# Shaping a minibinder for an Arc family protein

A tryptophan in a loop between helices is the most distinctive residue of this site on the target, an Arc family DNA-binding protein from Stenotrophomonas.

Target sequence: MAKKTETRPATASINPFGLRMQPELRERLEASAALSGRSLNAEIVQRLEASFGHNKRTAFELLRRTIEVVTSTEASLQRMRSDIESYQSGDKAPLAWLTAPGQPQEDKKVLDAARQVLDLIEKDLVKARSFVPVLIEATKSGGPVPEEIYSFLAQA

Starting minibinder, 80 residues: MRISKRIFKRALKVVLNLYKDWIDENAPSEEEADKALKSFKNVLKNLLDYFGDHDEDFIDLSLEKLEELEEFIEKKRKKK

Modelled complex:
């Protein structure tokens, strides 16, 4: 059962520090604080805390998606390996999509092409797996997620 | 479980290059090139069955590669 911290803020016992901001931003924060019924300090603190919480939720969603990519890529890798083995033992049907035009289809050319696809799957799997610890750390810390991960998942 | 869009695009490139290499190596006649193009269409259908689920995105990507092969064959004919 998750336990949320109660409403007793420690900020009254903390030494203040100065924060410079443009007057327009201060006005926006003051207006927002008034609408929400909070002090300016409470409004700022809440917005900063929410930013970290948002980042953690975002990182967690990306982690879940990355694990799905890892799982599906592992399955594709295993299937491709099995189909290459089947081809070598005489069952060519699983790799029919690699058959070059017309003939003469040399087994070497089909297997070379299949191994090129296998290599691509392996490289994607390594990359997807490498993102998991990064996303675990971002989920814990609320730190930024590298753009590379967003780009990779957009193509998933 | 279907493959990611990223891997599907890369597999399409492998298949396309196999056909382009065959064309470069064998300098096929216009009739032979037409047969190869029809074969490529069948291979794309089998590729969709193997990796995809006839998803609209995968079909669109396959059609892009078909257009690329058609253009490659046409350019080779005109450079002769």
């Amino acid at each position: 059962m998750a336990k949320k911290t109660e409403t007793r803020p420690a900020t009254a016992s903390i030494n203040p520090f100065g924060l410079r901001m443009q007057p327009e931003l201060r006005e926006r924060l003051e207006a927002s604080a008034a609408l929400s019924g909070r002090s300016l300090n409470a409004e700022i603190v809440q917005r900063l805390e929410a930013s970290f919480g948002h980042n953690k939720r975002t990182a967690f969603e990306l982690l879940r998606r990355t694990i799905e990519v890892v799982t599906s890529t592992e399955a594709s890798l295993q299937r491709m390996r099995s189909d290459i083995e089947s081809y070598q033992s005489g069952d060519k049907a699983p790799l029919a999509w690699l058959t070059a035009p017309g003939q003469p289809q040399e087994d070497k050319k089909v297997l070379d092409a299949a191994r090129q696809v296998l290599d691509l799957i392996e490289k994607d799997l390594v990359k997807a797996r490498s993102f998991v610890p990064v996303l675990i750390e971002a989920t814990k810390s609320g730190g930024p997620v590298p753009e590379e991960i967003y780009s990779f998942l957009a193509q998933a | 479980m279907r493959i990611s869009k990223r891997i599907f695009k890369r597999a399409l490139k492998v298949v396309l290059n196999l056909y382009k290499d065959w064309i470069d190596e064998n300098a096929p006649s216009e009739e032979e090139a037409d047969k190869a193009l029809k074969s490529f269409k069948n291979v794309l259908k089998n590729l969709l069955d193997y990796f995809g689920d006839h998803d609209e995105d995968f079909i669109d990507l396959s059609l892009e590669k078909l257009e690329e092969l058609e253009e490659f064959i046409e350019k080779k004919r005109k450079k002769k």

Every structure, and every gain, loss or tie in affinity, is computed rather than measured.

Binder helices 1 and 2 initially meet around target W97, while the binder's N-terminal end lies near target D124 and F152. Each round mutates the incumbent, the best binder so far, and mutations carry forward only when the variant replaces it.

## The tryptophan loop and the N-terminal edge

Round 1 makes S39D in helix 2, where serine grazes target P101. The binder is predicted to end up binding about as well as before. D39 rests against target A100, a contact that apparently adds little.

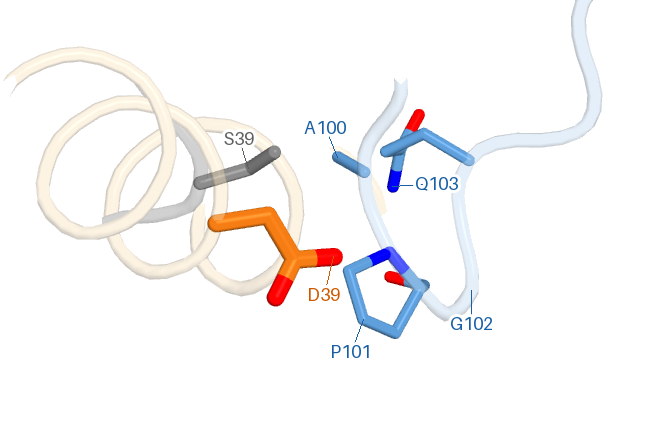
S39D, with the old side chain gray, the new one orange, and target A100, P101, G102 and Q103 blue. In every panel, a dashed line is a polar contact in that particular model; the description keeps to bonds found in a majority of the models.

Round 2 combines L18Q, E25L, V43L and Y50W. L18 touches target A100, E25 pairs with target K109, and V43 and Y50 meet target W97, with Y50 also hydrogen-bonding to target D83. Predicted affinity goes down sharply. No reliable pose emerges, so the loss of these polar bonds is only a possible cause.

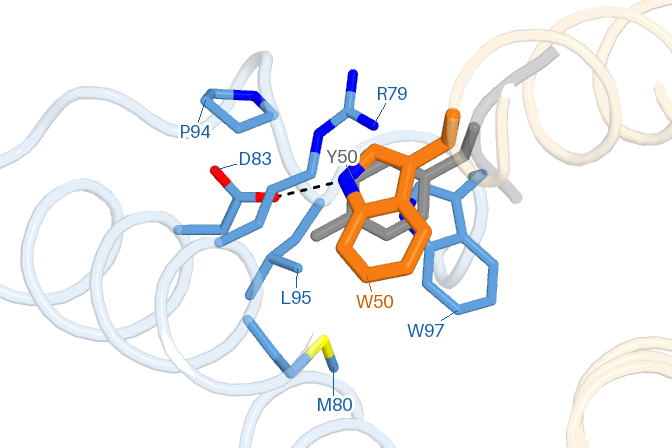
Y50W near target R79, M80, D83 and W97.

Round 3 introduces I3M, S4D, R6W and I7V. The original residues contact target S76 (lightly), A156, D124 and I121, respectively. Where these mutations are made, modelled affinity falls steeply. The binder cannot be placed with confidence, though tryptophan could not reproduce arginine's salt bridge to target D124.

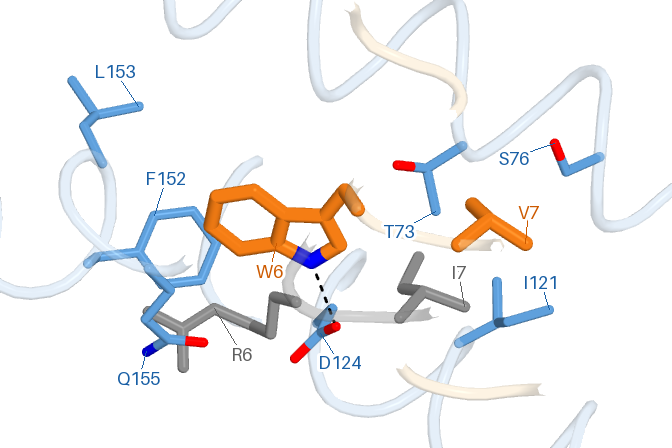
R6W and I7V near target I121, D124, F152 and Q155.

Round 4 makes P28L, K41E and L47F. Only L47 has a steady partner, target W97. The variant's affinity is estimated to be higher than the incumbent's, and all three mutations carry forward. F47 still meets W97, while binder W22 shifts from target P101 to Q103. Aromatic packing against the tryptophan may help, but L47F is not tested alone.

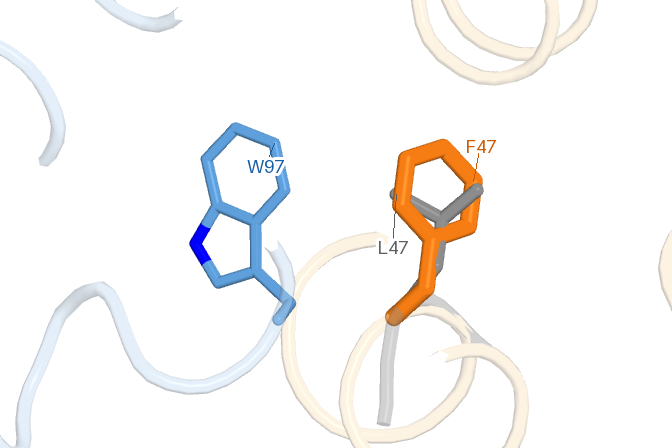
L47F beside target W97.

Round 5 tests I3R, where isoleucine brushes target S76. The binder ends up with far worse predicted binding. R3 hydrogen-bonds to S76 but sits near target R79, and binder S4 loses its bond to target D124. Repulsion between the arginines probably outweighs the new hydrogen bond.

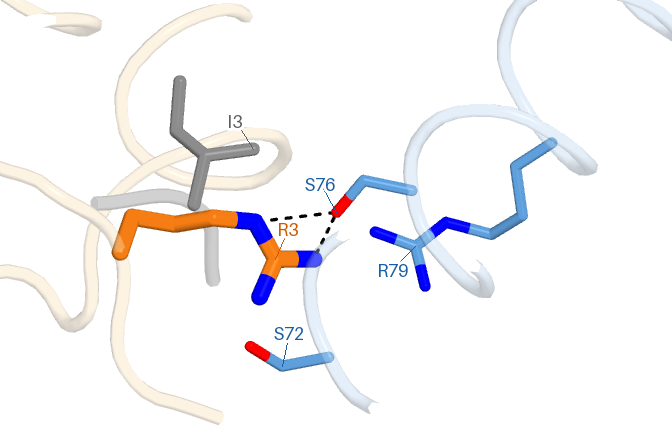
I3R with target S72, S76 and R79.

Round 6 combines I7K, V15L, F47Y and Y50D. I7 lies against target I121 and D124, and the other three touch target W97. Predicted affinity drops a long way, and no dependable pose results. Adding charge at two packing positions, one beside acidic target D83, is a plausible cause.

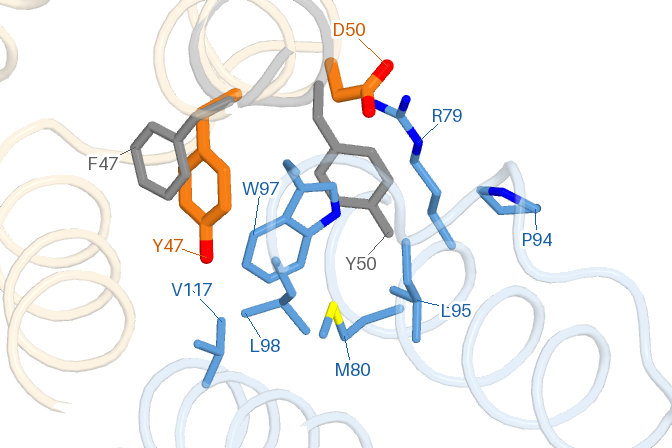
Y50D and F47Y laid onto the earlier design's pose, near target R79, M80 and W97.

## The helical face and its periphery

Round 7 makes L18F in helix 1, where leucine now contacts target L98, Q105 and K109. With this mutation, computed affinity climbs, and the variant becomes the incumbent. F18 keeps those partners and reaches target V110 and A113, suggesting that the ring better fills a largely nonpolar recess.

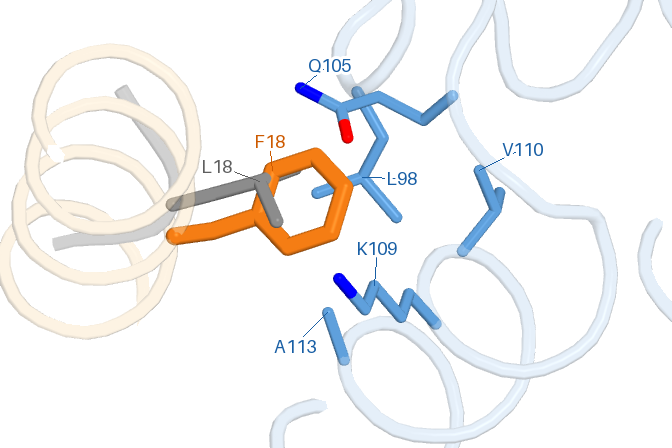
L18F among target L98, Q105, K109, V110 and A113.

Round 8 tests R2K, where arginine only skims target S72, S76 and A156. Affinity is estimated to be close to that of the incumbent, which stays. K2 bonds to target S72 through its backbone, so the side chain exchange seems to matter little.

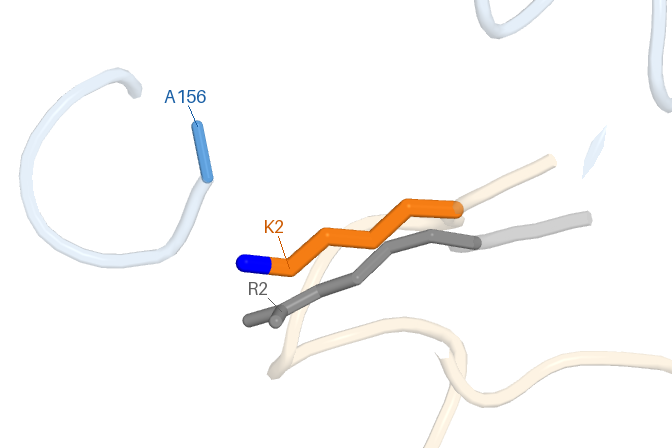
R2K near target A156.

Round 9 combines F18G, N42L and F51Y. F18 occupies its recess, N42 grazes target P101, and F51 touches target M80, W97 and V117. The binder is expected to end up binding far worse. Its placement is uncertain, but glycine would empty the recess, and tyrosine would bring a hydroxyl among nonpolar neighbours.

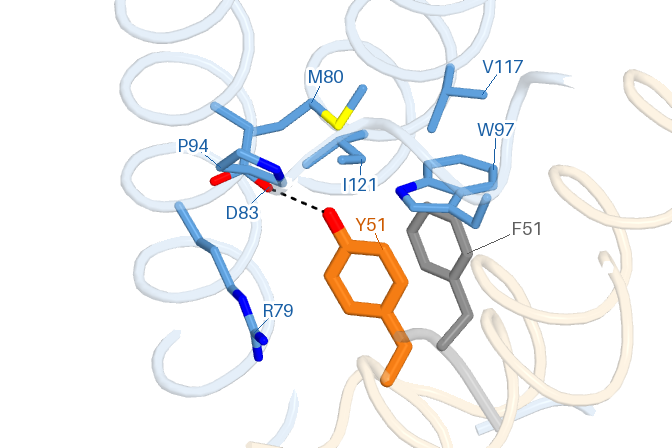
F51Y near target M80, W97, V117 and I121.

Round 10 makes N26L at a loop position with no lasting target contact. Predicted affinity goes down. L26 also lacks a partner, while binder S4, R6 and A11 lose contacts elsewhere. The local contacts do not explain the decline.

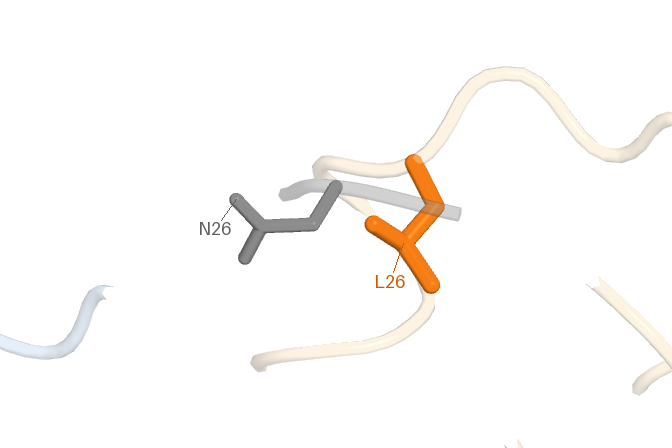
N26L, with the old binder laid onto the new pose and no target residue close enough to draw.

Round 11 introduces R6K, V14R, V43P and Y50E. R6 and Y50 bond to target D124 and D83, V14 meets target A113, Q116 and V117, and V43 touches target W97 and A100. Where these are made, modelled affinity plunges. R14 hydrogen-bonds to target Q116 and E50 pairs with target R79, but both original bonds vanish and K6 approaches positively charged target K127. Proline may also strain helix 2, so no single cause stands out.

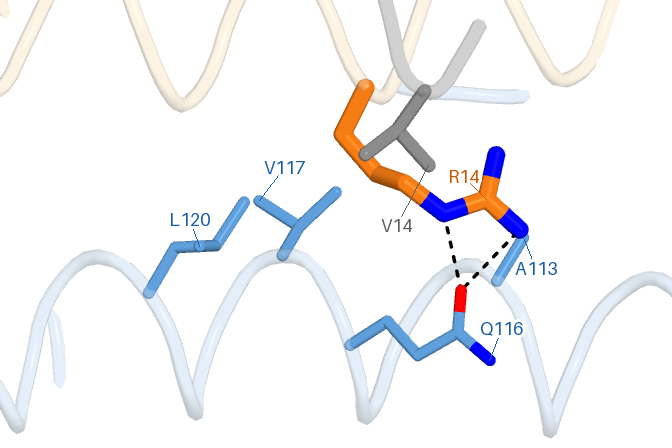
V14R against target A113, Q116, V117 and L120.

## The loop rim

Round 12 tests N46S. Asparagine touches target A96 and W97 and hydrogen-bonds to the A96 backbone. The variant's estimated affinity is lower than the incumbent's. S46 retains only the W97 contact, probably because it is too short to reach that backbone.

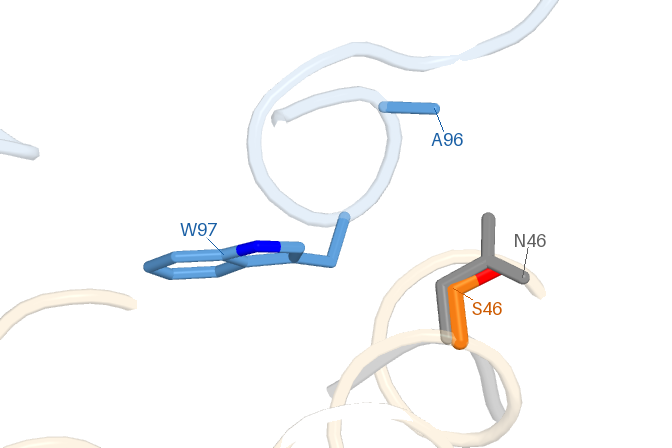
N46S beside target A96 and W97.

Round 13 makes F18Y in the recess lined by target L98, Q105, K109, V110 and A113. The binder is predicted to end up binding worse. Y18 gains target T99 but loses Q105 and A113, suggesting that the hydroxyl displaces the ring.

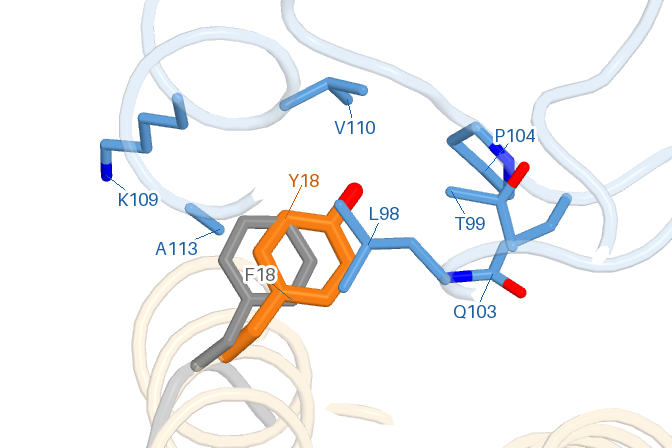
F18Y among target L98, T99, K109, V110 and A113.

Round 14 combines I3V, Y19F, A27K and S39D. I3 brushes target S76, Y19 touches target A100, A27 has no steady partner, and S39 skims target A100 and P101. Predicted affinity goes up, and all four mutations are kept. F19 meets target Q103 and D39 settles against target A100, while V3 and K27 add no contacts. S39D alone was neutral earlier, so the gain probably involves the other mutations or the changed background.

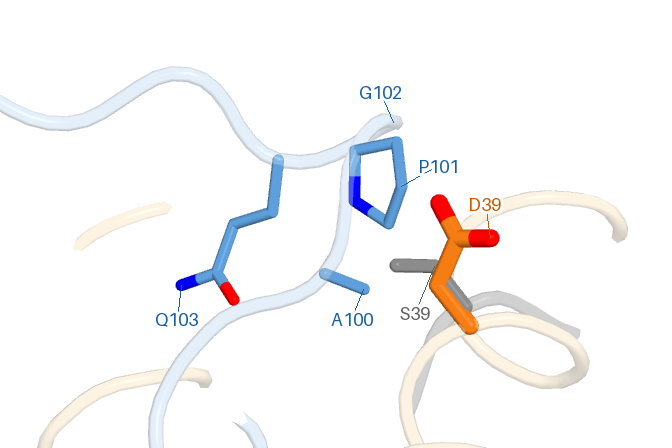
S39D beside target A100, P101, G102 and Q103.

## Around the target's aspartates

Round 15 makes V3A, I7T, K35E and D39E. V3 and K35 lightly touch target S76 and G102, I7 meets target I121 and D124, and D39 contacts target A100. With these mutations, computed affinity falls sharply. A3 moves to target V69, E35 has no steady partner, and E39 adds target Q103. T7 hydrogen-bonds to D124 while binder R6 loses its salt bridge there, which may contribute to the fall.

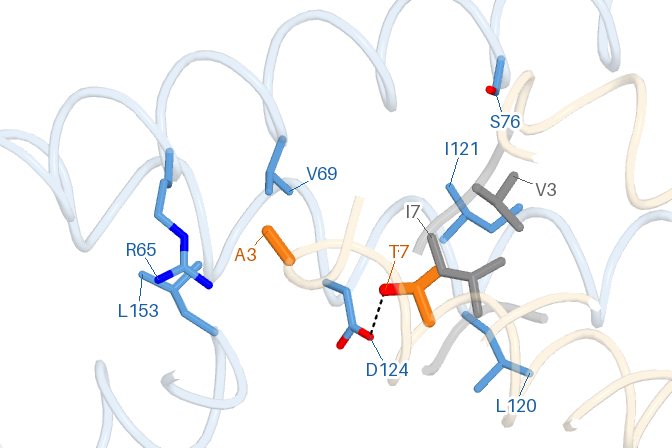
I7T and V3A with target V69, S76, I121 and D124.

Round 16 isolates I7T, again replacing the isoleucine beside target I121 and D124. Estimated affinity is close to the incumbent's, and I7 stays. T7 touches target L120 and bonds to D124, perhaps offsetting lost packing. This mutation alone therefore does not account for the previous result.

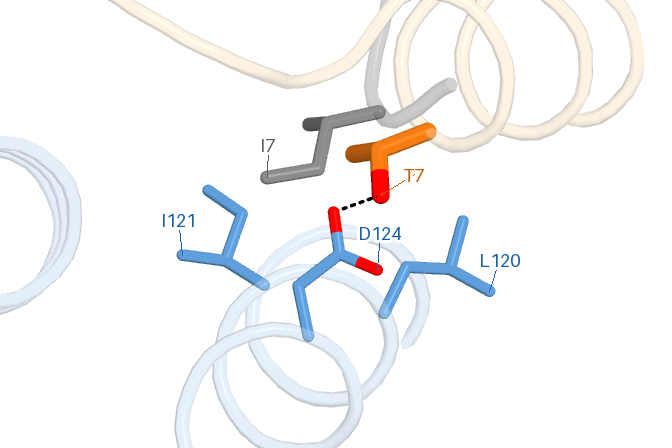
I7T with target L120, I121 and D124.

Round 17 tests Y50F. Tyrosine lies against target R79, M80, D83 and W97 and hydrogen-bonds to D83. The binder ends up with far worse modelled binding. F50 keeps the other partners and gains a backbone bond to target S76, but loses D83, while binder R6 loses target F152 and Q155. Only a hydroxyl is removed, so its bond likely helps position the whole binder.

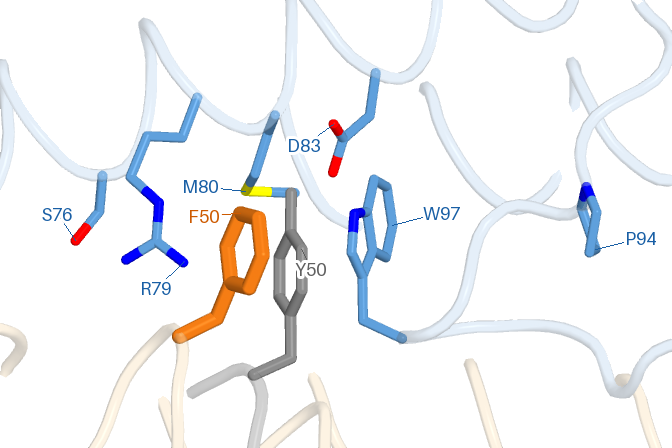
Y50F among target S76, R79, M80, D83 and W97.

Round 18 combines V15N, D39Y and F51Y. V15 touches target W97, D39 target A100, and F51 target W97 and V117. Predicted affinity goes down. N15 and Y39 bond to the target backbone at W97 and G102, but Y51 leaves V117 and binder Y50 loses target D83. The new bonds apparently do not repay these losses.

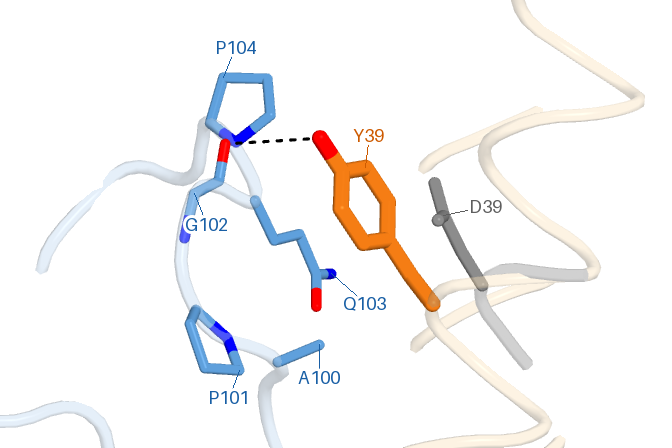
D39Y along the target loop from A100 to P104.

## The whole interface

The best design comes from round 14 and carries I3V, L18F, Y19F, A27K, P28L, S39D, K41E and L47F. It is predicted to bind far better than the starting design, with a confidently modelled interface.

Final sequence: MRVSKRIFKRALKVVLNFFKDWIDENKLSEEEADKALKDFENVLKNFLDYFGDHDEDFIDLSLEKLEELEEFIEKKRKKK

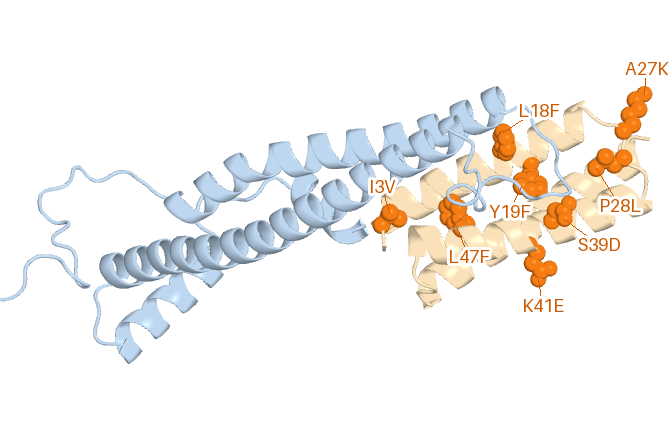
The final complex, with the target pale blue, the binder pale orange, and side chains that differ from the start as orange spheres.

The predictions favor a hydrophobic collar around target W97, formed by binder V15, V43, F47, Y50 and F51. Single mutations give the clearest preferences in the binder: tyrosine at position 50 to bond with target D83, phenylalanine at 18 to reach target V110 and A113, and asparagine at 46 to reach the target A96 backbone. Arginine at binder position 6, paired with target D124, also appears favored, although that evidence, like the support for F47 and F51, comes from combined mutations.

The predictions disfavor arginine at binder position 3 near target R79, a hydroxyl on the ring at 18, and a missing hydroxyl at 50. They favor preserving the W97 collar and the bonds to both target aspartates over adding hydrogen bonds at their expense.